Biochemist: What are we starting from, and how does it sit?

The target is a CARDB domain-containing protein from Pseudomonadota: MAAGKLGAAVPPAEVDTTVYTVPAETVTTLNISVVNRGVDASVLSVAITTNEVPADEDFIEYGLSIPASGVFERTALVAGPGENIIVQASTGSCSVRIFGFEEVA

The starting design is an 83-residue minibinder: MMTEDDLELMMTFAETMHLFGHLSDDQEQELANLFQELFDVRGTPEAEDVMARIEAAIDRHLVKPDHKEFGKAAVKHMKKANQ

Predicted starting complex, target first:
Amino acid sequence: MAAGKLGAAVPPAEVDTTVYTVPAETVTTLNISVVNRGVDASVLSVAITTNEVPADEDFIEYGLSIPASGVFERTALVAGPGENIIVQASTGSCSVRIFGFEEVA
Amino acid sequence: MMTEDDLELMMTFAETMHLFGHLSDDQEQELANLFQELFDVRGTPEAEDVMARIEAAIDRHLVKPDHKEFGKAAVKHMKKANQ
């Protein structure tokens, strides 16, 4: 069972990027942290889904403008087996980190 | 038994809260010291007192309910691991 850093990525601009997938038979309690390292605002979307491509109902954040050097966080999220944490940013300047702990489902 | 990964989880939480402006330097250090103390006494009766002190510090220093919720869920996770 993992705890601590669960995933990290710098999504390419405008590309849906899976940062972490919850393992089989696992429930994960997690936080998502995003820092826009760029000099321009970045438009952020975050989805949790068992699909490879998010459906409209999978988004927990959609189209949020994060200013240069700005941050975004979501805390105490719970994701079940096989769920993907998918992030898209309009720029390639956002660092995404997921941390938390996994438990037996 | 509480693992090094569990300690890293709690340290990461405090560091993230500090990075995002939710904790001062001193508040982060207070929590870090408590997490290290919990790790040092893991598997002993003293761990229960340290866990209670961690929960109190989380309640005292963090404002947003979800930050408190995560901190307490992590302590509950540690309590299960310590049994």

Structural biologist: All structures and binding outcomes here are computational estimates, not measurements. Binder helix 1 lies across the target's Phe99 and Phe101 and reaches its Val71 and Glu73. Helix 4 spans the target from loop residues Thr75 and Ala76 to strand residue Glu103, which forms a salt bridge with binder Lys80.

Biochemist: The first round is H22K. What happens?

Structural biologist: It comes out behind in the prediction. His22, in a binder loop, hydrogen-bonds to target Glu73. Lysine offers a complementary charge, but the variant cannot be placed reliably, so histidine's geometry may matter more.

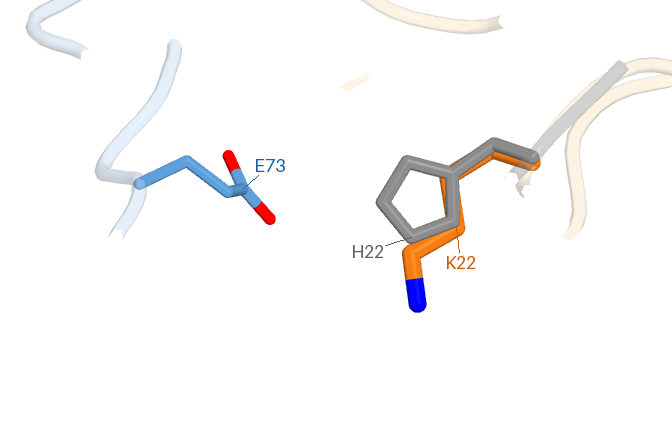
H22K near target Glu73, with the old side chain gray, the new one orange and target residues blue. In every panel, a dashed line is a polar contact in that particular model; a bond that most other predictions lack is treated as absent in the text.

Biochemist: And L9K, in helix 1?

Structural biologist: Predicted affinity is lower. Binder Leu9 rests against target Gly4, Gly100 and Phe101. The lysine variant has no dependable pose, and this nonpolar patch probably accommodates charge poorly.

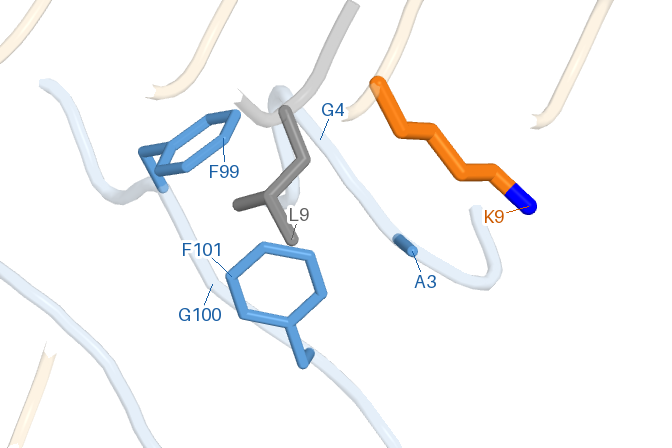
L9K beside target Gly4, Gly100 and Phe101.

Biochemist: What about F70E, in helix 4?

Structural biologist: A large predicted loss. Binder Phe70 touches target Thr29, Asn31, Thr75, Ala76, Gly100 and Phe101. With glutamate the docking is uncertain, plausibly because a carboxylate covers less surface and is costly to bury.

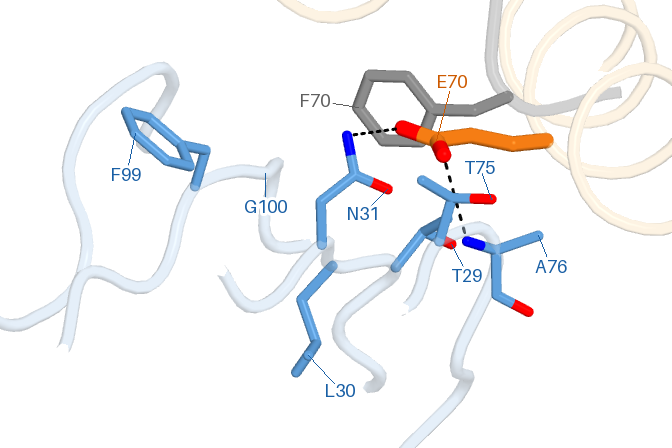
F70E among target Thr29, Asn31, Thr75 and Ala76.

Biochemist: How does F20K fare?

Structural biologist: It is predicted to bind much more weakly. Phe20 of binder helix 1 meets target Ser33, Val71 and Glu73. Lysine yields no convincing pose despite the nearby acid; perhaps a long, charged chain fits badly beside the valine.

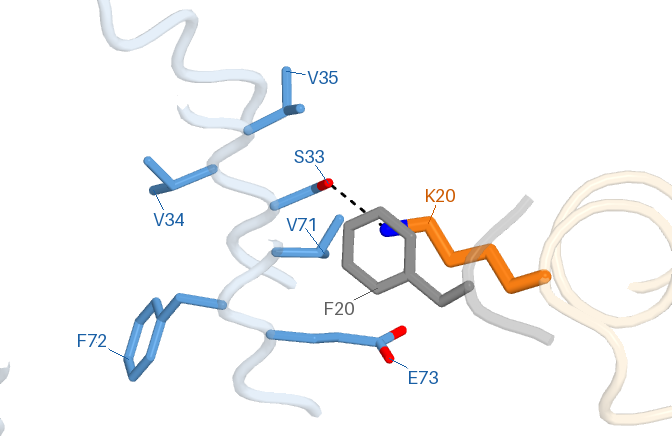
F20K near target Ser33, Val71 and Glu73.

Biochemist: What does L9T do?

Structural biologist: The prediction is about level, so the start remains the running best. Threonine keeps leucine's partners and hydrogen-bonds to the backbone of target Gly4. Binder Met78 gains target Phe101, while binder His77 stops packing against target Glu103. A small, neutral polar group seems tolerable here.

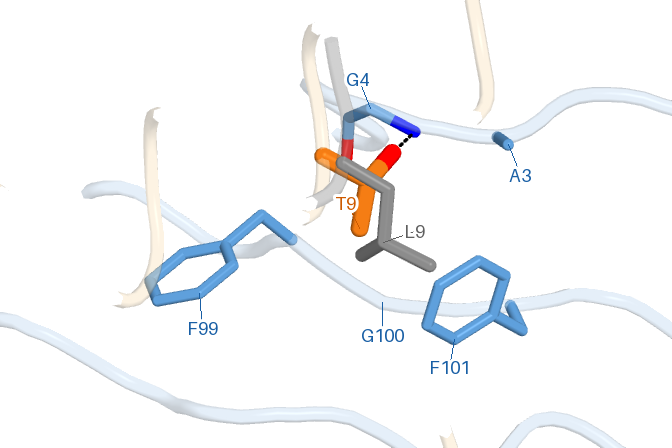
L9T beside target Gly4, Gly100 and Phe101.

Biochemist: And T12M?

Structural biologist: It comes out ahead in the prediction and becomes the running best. Thr12 of binder helix 1 touches only target Phe99; methionine also reaches target Gly4, Lys5 and Arg97. Its flexible, nonpolar chain probably suits both the ring and the hydrocarbon stems of those basic residues.

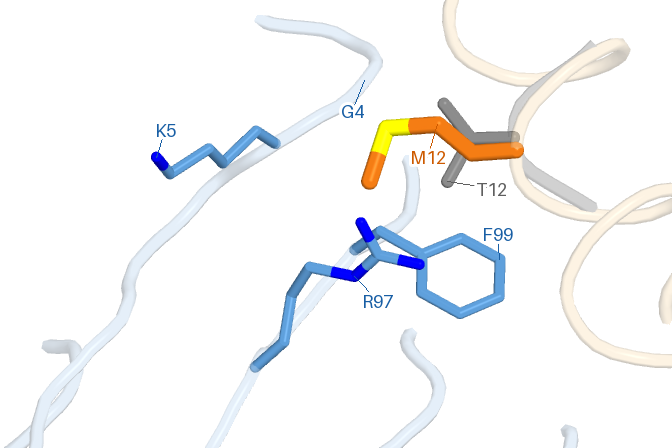
T12M among target Gly4, Lys5, Arg97 and Phe99.

Biochemist: With that carried forward, what about H67N?

Structural biologist: It is inferior by the score. His67 of binder helix 4 leans on target Thr75, which the smaller asparagine only grazes. Binder Lys76 gains a salt bridge to target Glu103, but helix 1 loses contacts with target Ala3, Phe99 and Gly100, which may outweigh it.

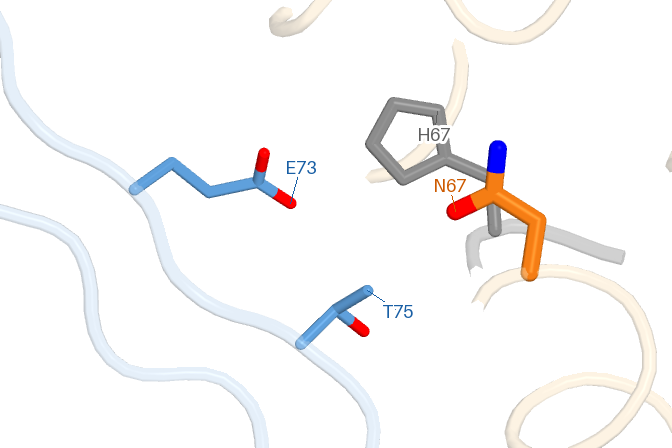
H67N near target Glu73 and Thr75.

Biochemist: What comes of F20A?

Structural biologist: A large predicted gain, and the replacement is kept. Alanine retains only target Val71 among the ring's partners. Binder Glu15 now forms a salt bridge with target Arg97, and binder Leu9 and Thr16 reach target Phe99 and Glu73, respectively. Some packing against target Gly4 goes, as does that of binder Phe13 against target Phe99. Removing bulk may let helix 1 settle better.

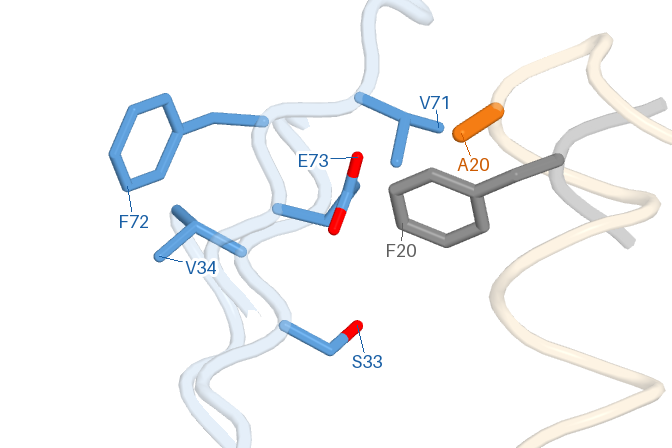
F20A near target Ser33, Val71 and Glu73.

Biochemist: How about M17S on that design?

Structural biologist: Predicted affinity is much lower. Met17 of binder helix 1 lies against target Glu73, which serine scarcely reaches. Binder Thr16 and His67 also stop packing there, suggesting that methionine supports the whole cluster.

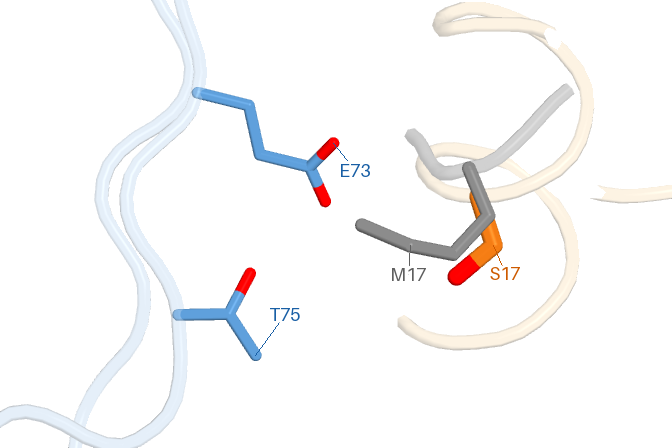
M17S near target Glu73 and Thr75.

Biochemist: And D5M?

Structural biologist: It is predicted to bind more weakly. Either side chain, early in helix 1, touches target Ala3, so the contacts leave this unexplained.

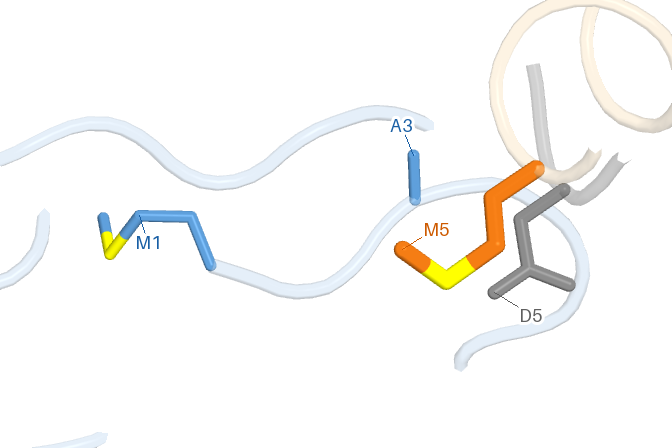
D5M beside target Met1 and Ala3.

Biochemist: What happens with A20G?

Structural biologist: It comes out behind in the prediction. Glycine nearly loses alanine's contact with target Val71 and generally makes helices less stable. The position seems to favor a small side chain over none.

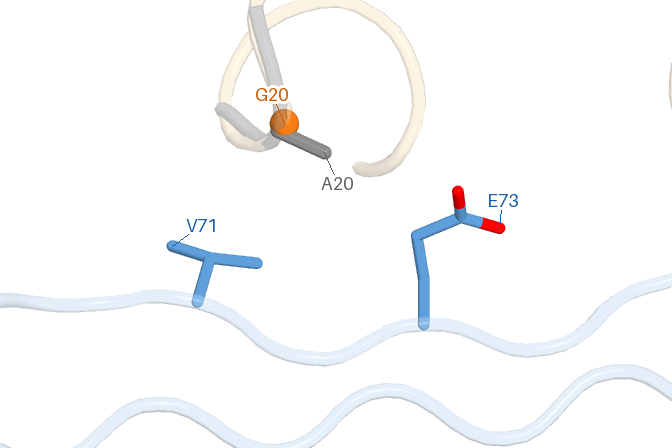
A20G near target Val71 and Glu73.

Biochemist: And H77G, in helix 4?

Structural biologist: It is far inferior by the score. Binder His77 sits against target Phe101, whereas glycine merely brushes target Met1. Binder Phe70 gains contacts, but these apparently cannot offset the missing ring and a possibly looser helix.

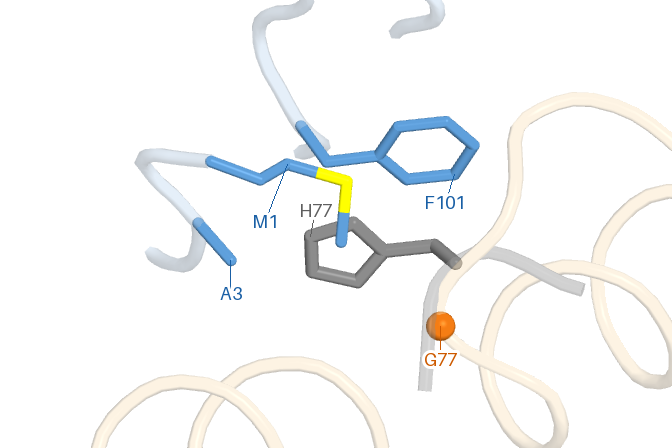
H77G with target Met1, Ala3 and Phe101.

Biochemist: What does H67R give?

Structural biologist: A large predicted loss. In the running best, binder His67 hydrogen-bonds to target Glu73 and nestles against both it and Thr75. Arginine trades all that for a salt bridge to the same glutamate, so close fit seems more valuable than charge pairing.

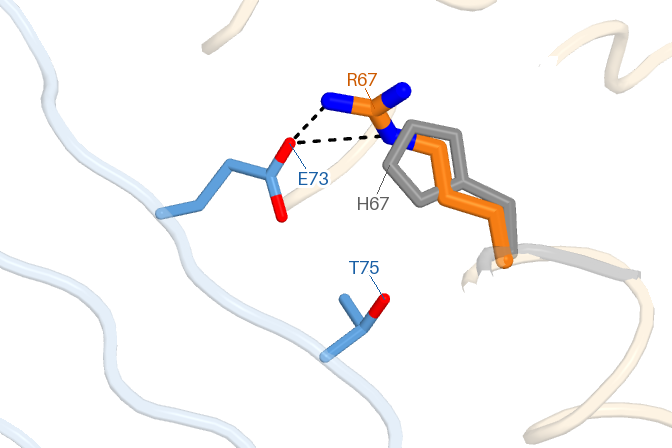
H67R near target Glu73 and Thr75.

Biochemist: How does F13M do, in helix 1?

Structural biologist: It falls far behind in the prediction, with no trustworthy pose. Binder Phe13 only skims target Asn31, Thr75 and Phe99, so direct contacts explain little. Its ring might brace the binder's own helices.

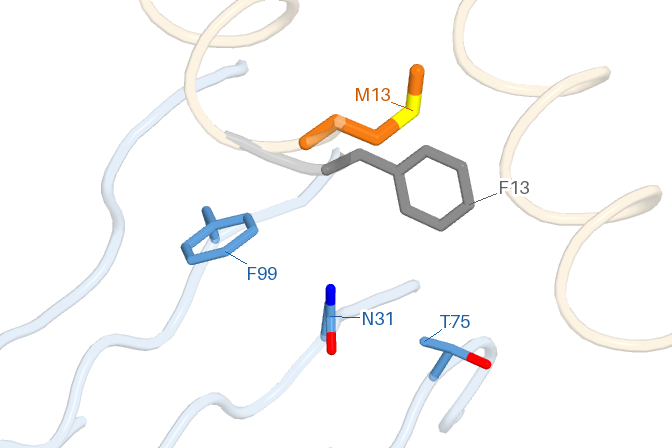
F13M near target Asn31, Thr75 and Phe99.

Biochemist: What about H67N again, now with binder Ala20 present?

Structural biologist: Predicted affinity is much lower. Asparagine makes only glancing contact with target Glu73 and Thr75, and new packing elsewhere does not rescue it. Histidine now has a hydrogen bond to lose, which may explain the steeper penalty.

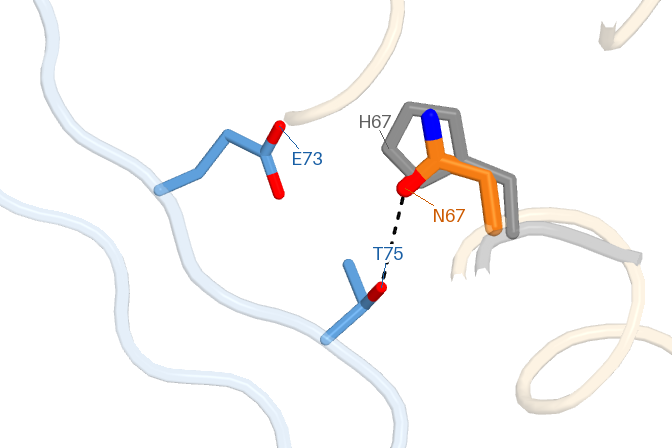
H67N beside target Glu73 and Thr75.

Biochemist: And A74R?

Structural biologist: It is predicted to bind far more weakly. Ala74 of binder helix 4 just reaches target Phe101. Arginine leaves the pose unresolved, perhaps because its large, charged end is hard to accommodate there.

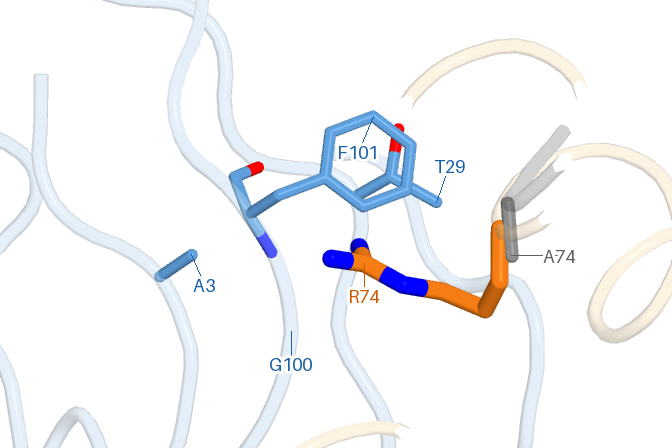
A74R laid onto the earlier design's pose, near target Thr29 and Phe101.

Biochemist: What happens with F13K?

Structural biologist: A large predicted loss. Binder Phe13's light contacts give way to an uncertain pose. Since methionine also fares badly, the ring's shape probably matters beyond its hydrophobicity.

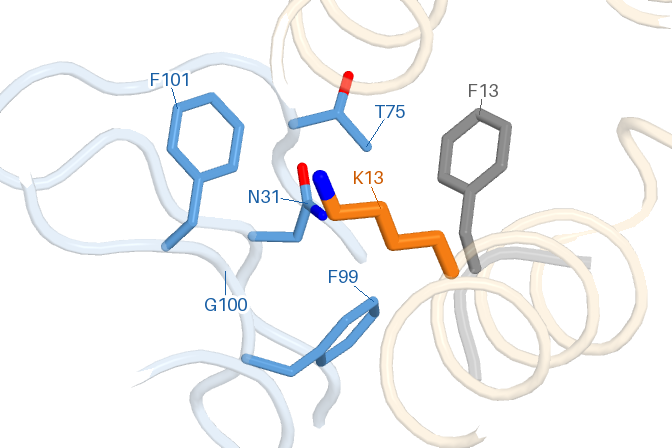
F13K laid onto the earlier design's pose, near target Asn31, Thr75 and Phe99.

Biochemist: And A74M?

Structural biologist: It is predicted to bind more tightly and becomes the running best. Methionine, like alanine, only grazes target Phe101. However, binder Phe13 now rests on target Phe99 and binder Phe70 on target Phe101, while binder Thr16 loses target Glu73. The benefit may be indirect, with uncharged bulk positioning those binder rings.

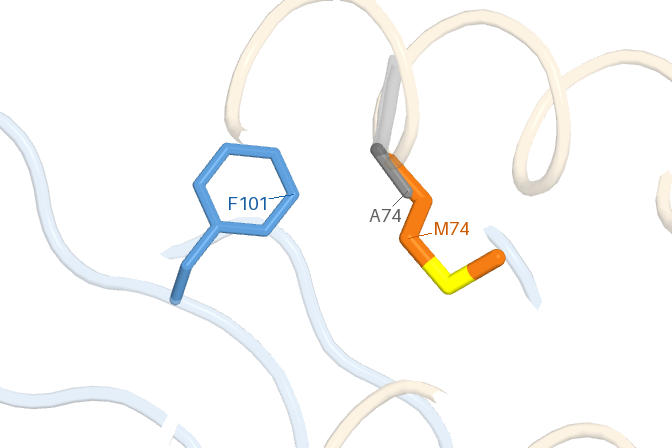
A74M beside target Phe101.

Biochemist: How does F70H compare with that?

Structural biologist: It comes out far behind in the prediction. Histidine hydrogen-bonds to the backbone of target Ala76 and picks up target Leu30 and Thr75, but gives up target Thr29 and Phe101. Binder Met12 and Phe13 also lose target Arg97 and Phe99, respectively. The polar bond seems a poor exchange for that packing.

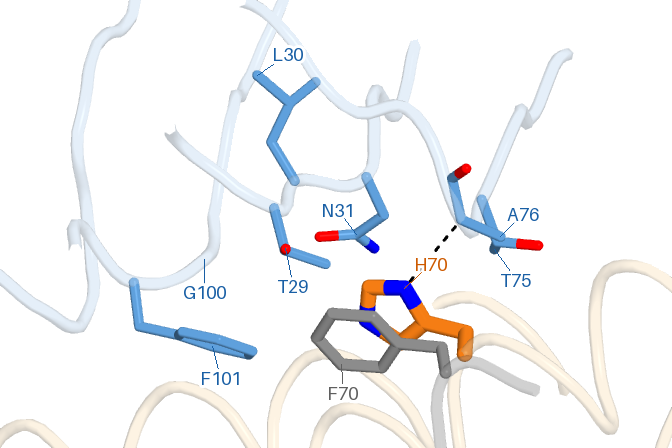
F70H among target Thr29, Asn31, Ala76 and Phe101.

Biochemist: Which design is best overall?

Structural biologist: The one carrying T12M, F20A and A74M, with a confidently modelled interface and much higher predicted affinity than the start: MMTEDDLELMMMFAETMHLAGHLSDDQEQELANLFQELFDVRGTPEAEDVMARIEAAIDRHLVKPDHKEFGKAMVKHMKKANQ

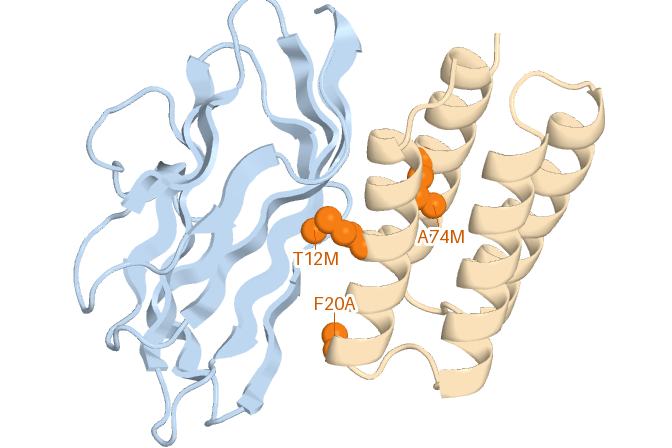
The final complex, with the target pale blue, the binder pale orange and the side chains changed by T12M, F20A and A74M as orange spheres.

Biochemist: So what does this target want from a binder?

Structural biologist: The predictions favor covering target Phe99 and Phe101 with nonpolar chains and rings. On the binder, that means methionine at 12, phenylalanine at 13 and 70, histidine at 77, and leucine or threonine at 9, with methionine at 74 as likely support.

Around target Glu73, they favor binder Met17 for packing and His22 and His67 for hydrogen bonds, with a small alanine at binder position 20. Binder Lys80 retains its salt bridge to target Glu103, though no round tests it.

They disfavor charge at binder positions 9, 13, 20, 70 and 74, either bulk or glycine at 20, and trimming 17 or 77. Replacing the histidines beside target Glu73 with longer basic residues also brings predicted losses, so an added charge pair or hydrogen bond should be weighed against the fit it displaces.